# Shaping a nanobody against a response regulator receiver protein

A tryptophan on a helix is the most distinctive residue of this site on a response regulator receiver protein from Allomuricauda. Around it lie aliphatic side chains, lysines and a loop leading to a phenylalanine. The binder is a 112-residue nanobody. All structures and binding outcomes here are computed, and none comes from measurement.

Target sequence, possibly a single domain: MEKTIILVDDDPTFNWVSSKLIQKVSPDLKVKEFSNGRMALDFLQDNFNEKDHYTILLDINMPEMNGWEFMDAIEKSDWANSKSISVYIVSSSTDPSDMETARTYGLIKDYLQKPLNFDVVTDIVSQQ

Starting nanobody: EVQLVESGGGLVQAGGSLRLSCVASGIGADLEFMAWYRQPPGNERDWVATIIGGESIYADSVKGRFTVSRDNAKNTLYLQMNSLEPEDTATYYCWDLMKNIWGQGTLVTVSS

In silico complex, binder last:
Amino acid sequence: MEKTIILVDDDPTFNWVSSKLIQKVSPDLKVKEFSNGRMALDFLQDNFNEKDHYTILLDINMPEMNGWEFMDAIEKSDWANSKSISVYIVSSSTDPSDMETARTYGLIKDYLQKPLNFDVVTDIVSQQ
Amino acid sequence: EVQLVESGGGLVQAGGSLRLSCVASGIGADLEFMAWYRQPPGNERDWVATIIGGESIYADSVKGRFTVSRDNAKNTLYLQMNSLEPEDTATYYCWDLMKNIWGQGTLVTVSS
């Protein structure tokens, strides 16, 4: 079983900082970065292995395919399930409607506010 | 416990320069994962810069004007601010991303 962290955010600064934090927590974890939901979805469709676990840190507001559109696509897929996929929304938004929307998706484990710190990343990694 | 104390804020004319310090103290203090944030009056905290190891990145609004550096012998993080504008007026905070500890802040006022 391999564990992969997938960062889906159009902000390269967030991806850079998050990758550095993940490396500090667990240097051996695989990290993949994507700037939109379409690229992340294509990667998963092409590379999904049901024996592995994928933890997705997902931004809401992105071009091409936003976070909610990504979640709709994942939940319609035949291969995605709660054993293999955990999603964490990571957003600057404090809008209660975004938090309520996140609760409608079974694969979403938590709604986290930016910026991420070491303890939050450690908790995400340790659950996997 | 680690504590962070910012200093070096004050009043400066537009176009001027100022250097902020963030001194870390306490057992386990290190400065490997550090950031500067600022809070303009009546607004939320905005990200300014992050330094991790020997690499640093900056918000677009401060690129080319601000530089983060550190002196590990003094456990001090610096923010060199050049070509200051009135929009840079804010309380500046340092943040330890590893320990999730913020300083108390230091006020910078840039007058026109």

Numbering is sequential along each chain and follows no antibody scheme. Each variant is built on and compared with the baseline, the best design so far.

## Trp95Val + Asn100Ser

What happens when these CDR3 side chains shrink?

Prediction: A large loss. Trp95 rests against the target's Pro115 and Asn117, whereas valine finds no lasting contact. Ser100 still meets the target's Asn117, but the backbone hydrogen bond from binder Leu97 to target Phe118 disappears. Losing the broad ring is a plausible cause, though neither mutation is tested alone.

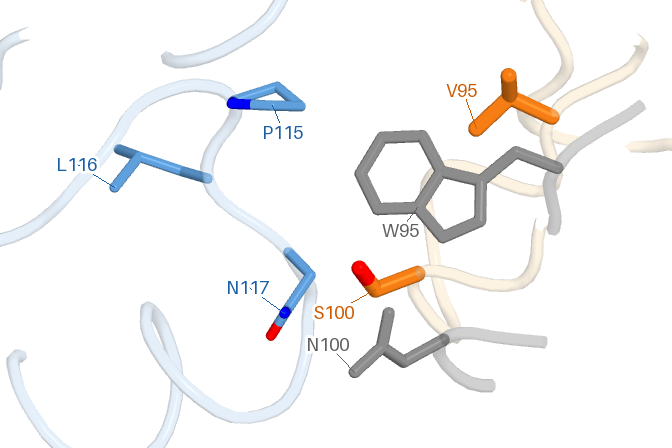
Trp95Val + Asn100Ser beside target Pro115, Leu116 and Asn117, with old side chains gray, new ones orange and target residues blue. Throughout, dashed lines are the polar contacts of just the one model drawn; the description keeps to bonds found in a majority of the models.

## Leu97Thr

How does a smaller, polar residue fare here in CDR3?

Prediction: The result is a loss. Threonine keeps the backbone hydrogen bond to the target's Phe118 and adds contact with its Leu21, while target Val17 trades binder Ile52 for Phe33. These contacts do not explain the decline.

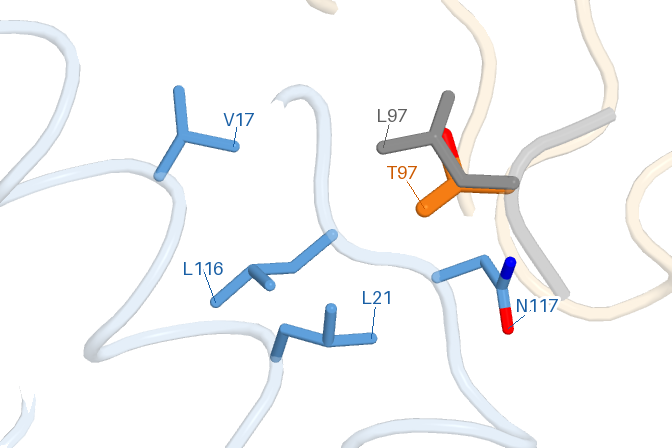
Leu97Thr with target Val17, Leu21, Leu116 and Asn117.

## Glu32Asp

Does the length of this CDR1 acid matter?

Prediction: Essentially no change. Both acids form a salt bridge with the target's Lys24, whose flexible side chain can probably accommodate either. The baseline keeps glutamate.

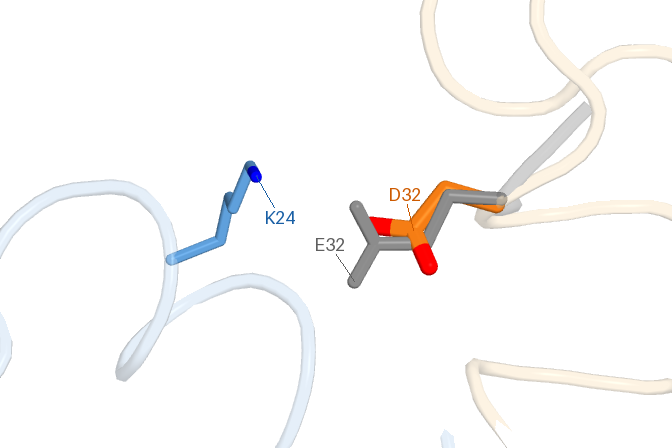
Glu32Asp with target Lys24.

## Glu55Trp

Can an aromatic ring replace this CDR2 acid?

Prediction: A large loss follows. Glu55 lies against the target's Trp16 and pairs with its Lys20, but the variant has no reliable modelled placement. Tryptophan cannot form that salt bridge and may also be too bulky.

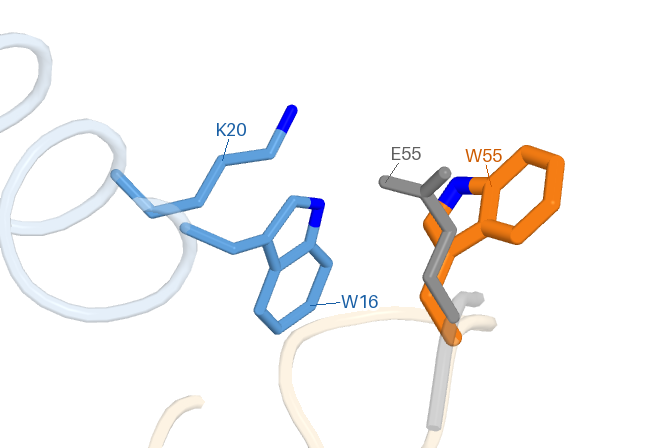
Glu55Trp with target Trp16 and Lys20.

## Phe33Met + Ile52His

What comes of exchanging these hydrophobic residues in CDR1 and CDR2?

Prediction: Together they bring a loss. Phe33 covers the target's Lys20, Leu21 and Lys24, while methionine reaches Val17 and Leu21. Ile52 sits against the target's Trp16, Val17 and Lys20, while histidine only grazes Trp16 and Lys20. The more polar histidine may suit this surface poorly, but either mutation could be responsible.

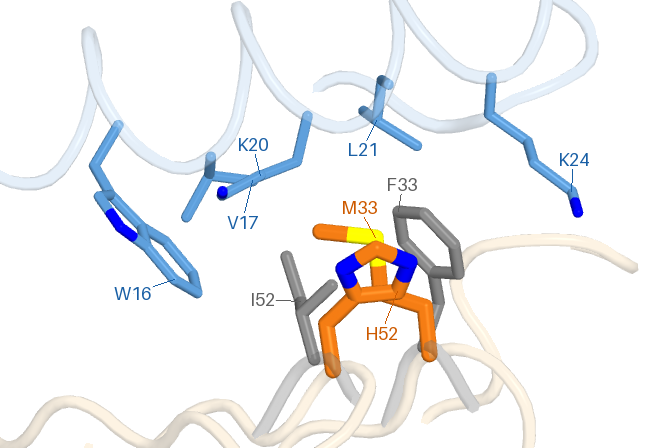
Phe33Met + Ile52His with target Trp16, Val17, Lys20, Leu21 and Lys24.

## Leu97Gly

What if this CDR3 residue has no side chain?

Prediction: A gain, and Gly97 enters the baseline. The backbone hydrogen bond to the target's Phe118 survives, and binder Trp95 now reaches target Leu116. Binder Phe33 leaves the target's Lys20 and Lys24 for Val17, and binder Ile52 shifts from Val17 to Leu21. Glycine's small size or backbone freedom may let its neighbours settle more comfortably.

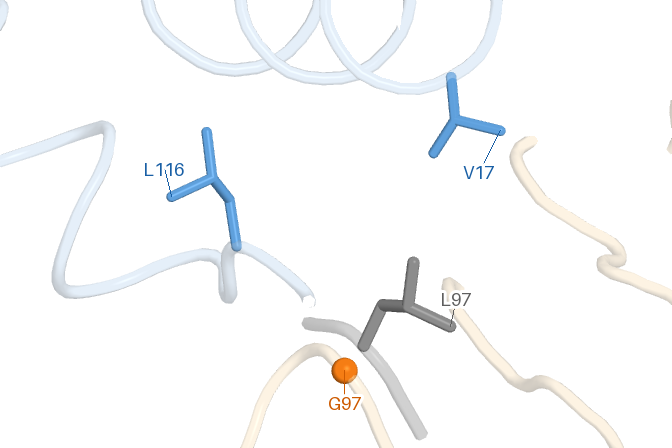
Leu97Gly with target Val17 and Leu116.

## Asn100Arg

How does a long, positive side chain do here in CDR3?

Prediction: It gives a large loss. Arginine touches the target's Asn117, as asparagine does. Although other contacts form, binder Ile52, Met98 and Trp102 part from target Trp16, Lys24 and Pro115, respectively. The longer side chain may disturb how the whole nanobody sits.

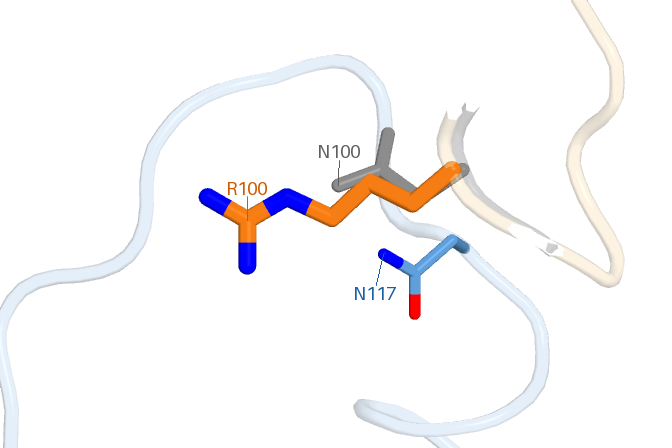
Asn100Arg with target Asn117.

## Glu55Trp + Met98Ser

What does a larger CDR2 residue do alongside a smaller CDR3 one?

Prediction: The pair produces a large loss, with no dependable docking arrangement. In the baseline, Glu55 engages the target's Trp16 and Lys20, and Met98 spans its Lys24 and Phe118. Glu55Trp alone is damaging in the starting design, so serine's share is unknown.

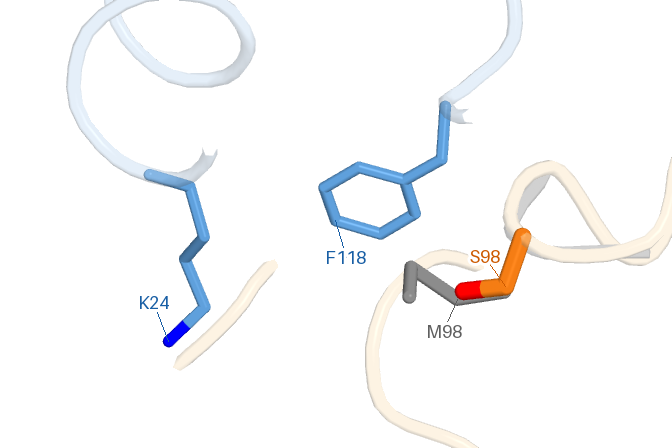
Met98Ser with target Lys24 and Phe118.

## Thr50Met + Trp95Ile

Can aliphatic side chains serve at these CDR2 and CDR3 positions?

Prediction: A large loss, and the complex has no well-defined arrangement. Baseline Thr50 touches the target's Val17, and Trp95 lies along its Pro115, Leu116 and Asn117. Isoleucine probably cannot cover that loop as a flat ring does, although methionine may contribute to the decline.

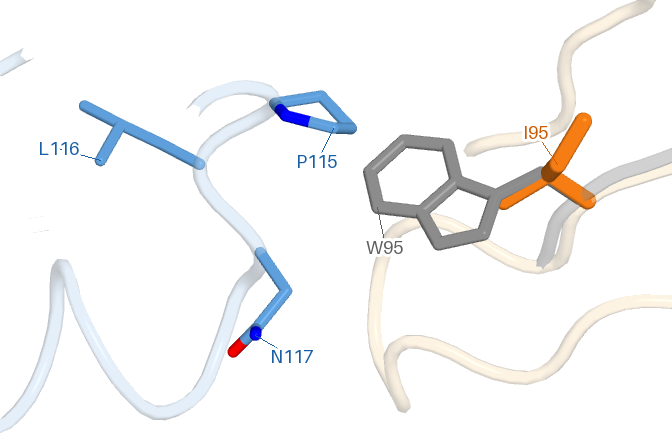
Trp95Ile, with the variant laid onto the earlier design's pose, beside target Pro115, Leu116 and Asn117.

## Glu32Trp + Ile57Asp

What if CDR1 gives up an acid and CDR2 acquires one?

Prediction: This is a gain, and both mutations join the baseline. Trp32 replaces the salt bridge to the target's Lys24 with packing, which suits lysine's long hydrocarbon stem. Asp57 keeps isoleucine's contact with target Trp16 but leaves Thr13. Binder Thr50 moves from target Val17 to Trp16, Ile52 regains Val17, and Glu55 adds a hydrogen bond to Trp16. This variant cannot divide the credit between the mutations.

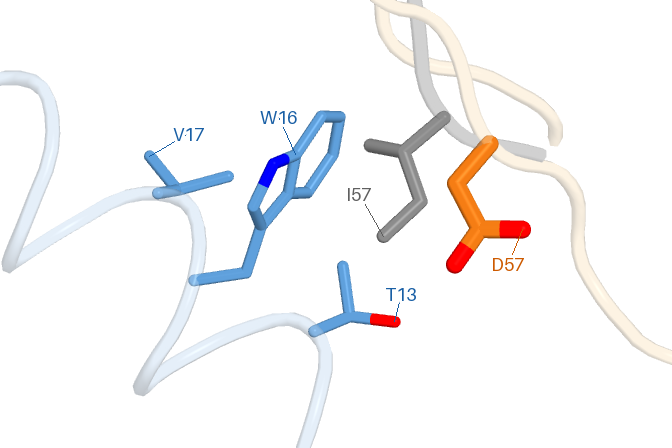
Ile57Asp with target Thr13, Trp16 and Val17.

## Phe33Asn + Ile52Gly

How much do these nonpolar side chains in CDR1 and CDR2 matter?

Prediction: Replacing both causes a large loss and leaves the nanobody's placement uncertain. Phe33 and Ile52 share the target's Val17 and Leu21, with Ile52 also reaching Trp16 and Lys20. Asparagine and glycine presumably leave this greasy patch poorly covered.

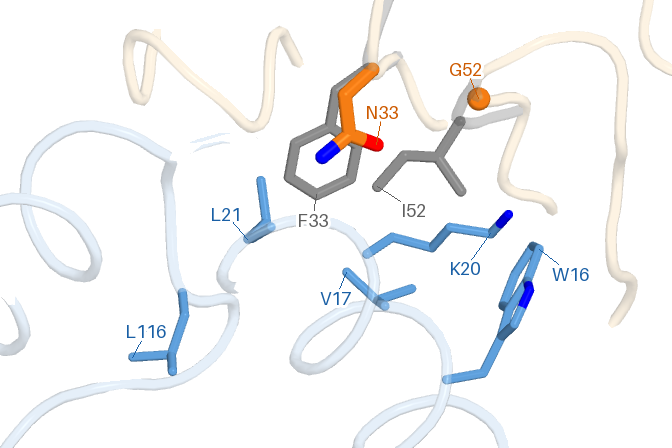
Phe33Asn + Ile52Gly, with the variant laid onto the earlier design's pose, beside target Trp16, Val17, Lys20, Leu21 and Leu116.

## Asn100Phe

What does another aromatic ring do in CDR3?

Prediction: The outcome is a large loss. Phenylalanine extends beyond the target's Asn117 to Pro115 and Leu116. However, binder Trp95 loses Pro115 and Asn117, and binder Ile52 loses target Leu21. The new ring appears to compete with Trp95 for the loop.

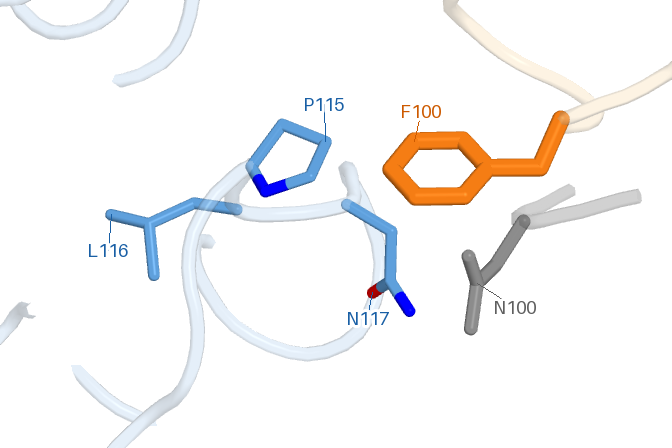
Asn100Phe with target Pro115, Leu116 and Asn117.

## Gly97Ala + Met98Leu

Are conservative swaps tolerated at these adjacent CDR3 positions?

Prediction: A large loss, with no trustworthy model of the complex. In the baseline, Gly97 bonds to the backbone of the target's Phe118, while Met98 touches Phe118 and Lys24. An added methyl group or leucine's branching could upset a close fit, but their effects are not separated.

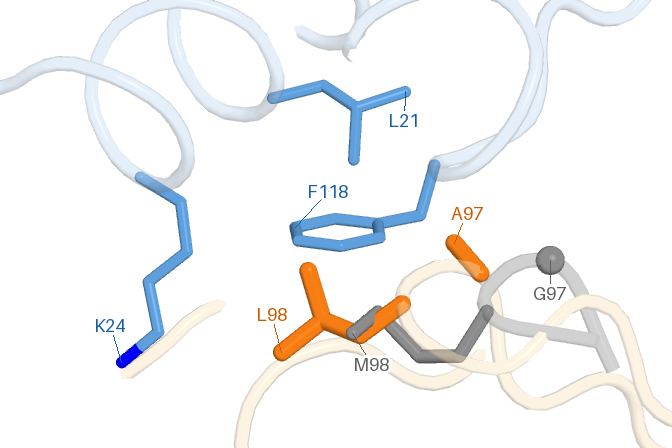
Gly97Ala + Met98Leu with target Leu21, Lys24 and Phe118.

## Met98Ile + Asn100Asp

What do a branched side chain and an acid bring to CDR3?

Prediction: They bring a large loss. Ile98 retains the target's Phe118 but lacks methionine's contact with Lys24. Asp100 stays against target Asn117 and adds a hydrogen bond to it. Shorter reach or the new charge may outweigh that bond.

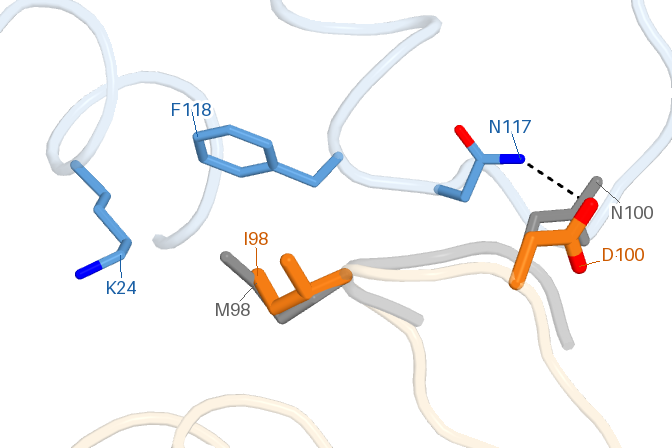
Met98Ile + Asn100Asp with target Lys24, Asn117 and Phe118.

## Ser56Ala

Does this CDR2 hydroxyl matter?

Prediction: No appreciable change. Serine and alanine each only brush the target's Trp16, so the hydroxyl seems to contribute little. Serine stays in the baseline.

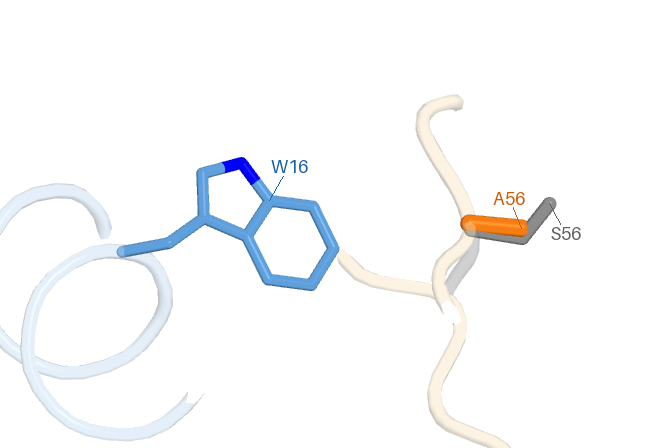
Ser56Ala with target Trp16.

## Trp32Asp

What happens when this CDR1 position becomes acidic again?

Prediction: A loss, even though a salt bridge to the target's Lys24 replaces the ring's packing. Binder Glu55 loses its hydrogen bond to target Trp16, and target Val17 exchanges binder Ile52 for Thr50. Since Asp57 is unchanged, this suggests that Trp32 contributes to the earlier paired gain.

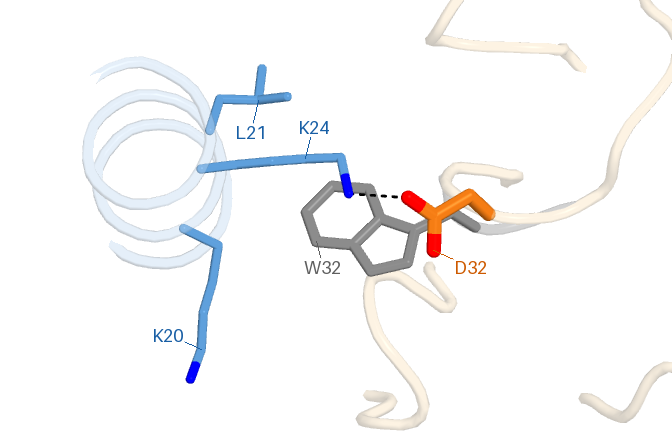
Trp32Asp with target Lys20, Leu21 and Lys24.

## Ile52Arg + Asn100Val

How do a positive charge in CDR2 and a nonpolar residue in CDR3 fare?

Prediction: The loss is large, and no convincing binding arrangement emerges. Arginine would put a charge where Ile52 meets the target's Trp16, Val17, Leu21 and positively charged Lys20. Valine removes the amide beside target Asn117. Either could be costly.

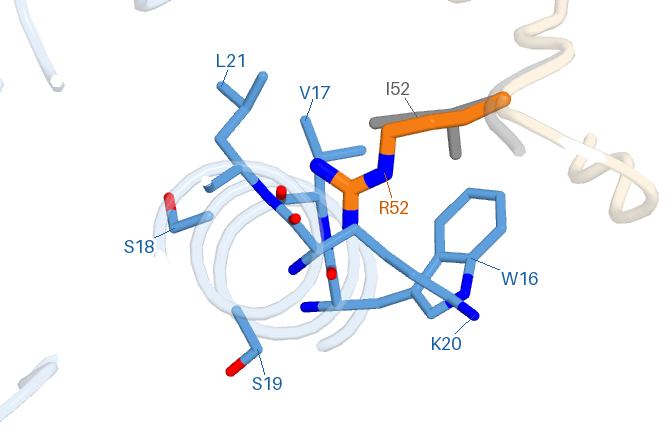
Ile52Arg, with the variant laid onto the earlier design's pose, beside target Trp16, Val17, Ser18, Ser19, Lys20 and Leu21.

## Trp32Gln

Can a neutral amide stand in for the CDR1 tryptophan?

Prediction: It leads to a large loss. Glutamine hydrogen-bonds to the target's Lys24 in place of the ring's packing. Binder Thr50 picks up target Val17, but Glu55 loses its hydrogen bond to target Trp16. Having neither a broad ring nor a negative charge may explain why glutamine fares worse than aspartate.

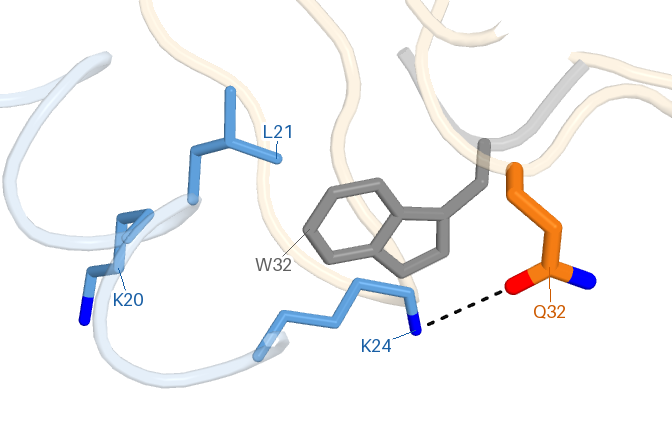
Trp32Gln with target Lys20, Leu21 and Lys24.

## What does this target want from a binder?

The best design overall carries Glu32Trp + Ile57Asp + Leu97Gly. It shows a predicted gain over the start, with a confidently modelled interface.

Final nanobody: EVQLVESGGGLVQAGGSLRLSCVASGIGADLWFMAWYRQPPGNERDWVATIIGGESDYADSVKGRFTVSRDNAKNTLYLQMNSLEPEDTATYYCWDGMKNIWGQGTLVTVSS

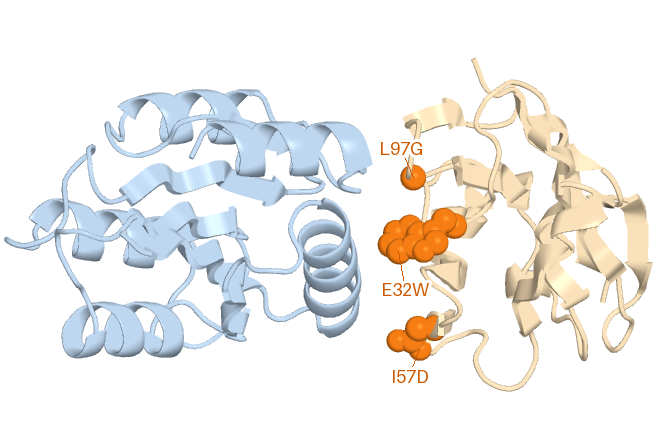
The final complex, with the target pale blue, the binder pale orange and side chains that differ from the start as orange spheres.

On the target's helix, the predictions favor nonpolar cover of Val17 and Leu21 by binder Phe33 and Ile52, and binder Trp32 against Lys24. They favor an acid at binder position 55, where glutamate pairs with target Lys20 and hydrogen-bonds to Trp16. Binder Thr50 and Asp57 also touch that tryptophan, though neither is tested alone.

Around the target's loop, they favor the broad ring of binder Trp95 on Pro115 and Asn117, with the compact, neutral Asn100 beside it. Binder Gly97 supplies a backbone hydrogen bond to target Phe118, and flexible Met98 spans Phe118 and Lys24. The evidence for binder positions 33, 52, 95 and 98 comes only from paired mutations. Framework Tyr37 and Trp47, never varied, touch target Pro115 and Thr13.

The predictions argue against bulky residues at binder position 100, tryptophan at 55, and polar or much smaller replacements in the hydrophobic center. An added hydrogen bond or salt bridge does not ensure a predicted gain, especially when existing packing is given up for it.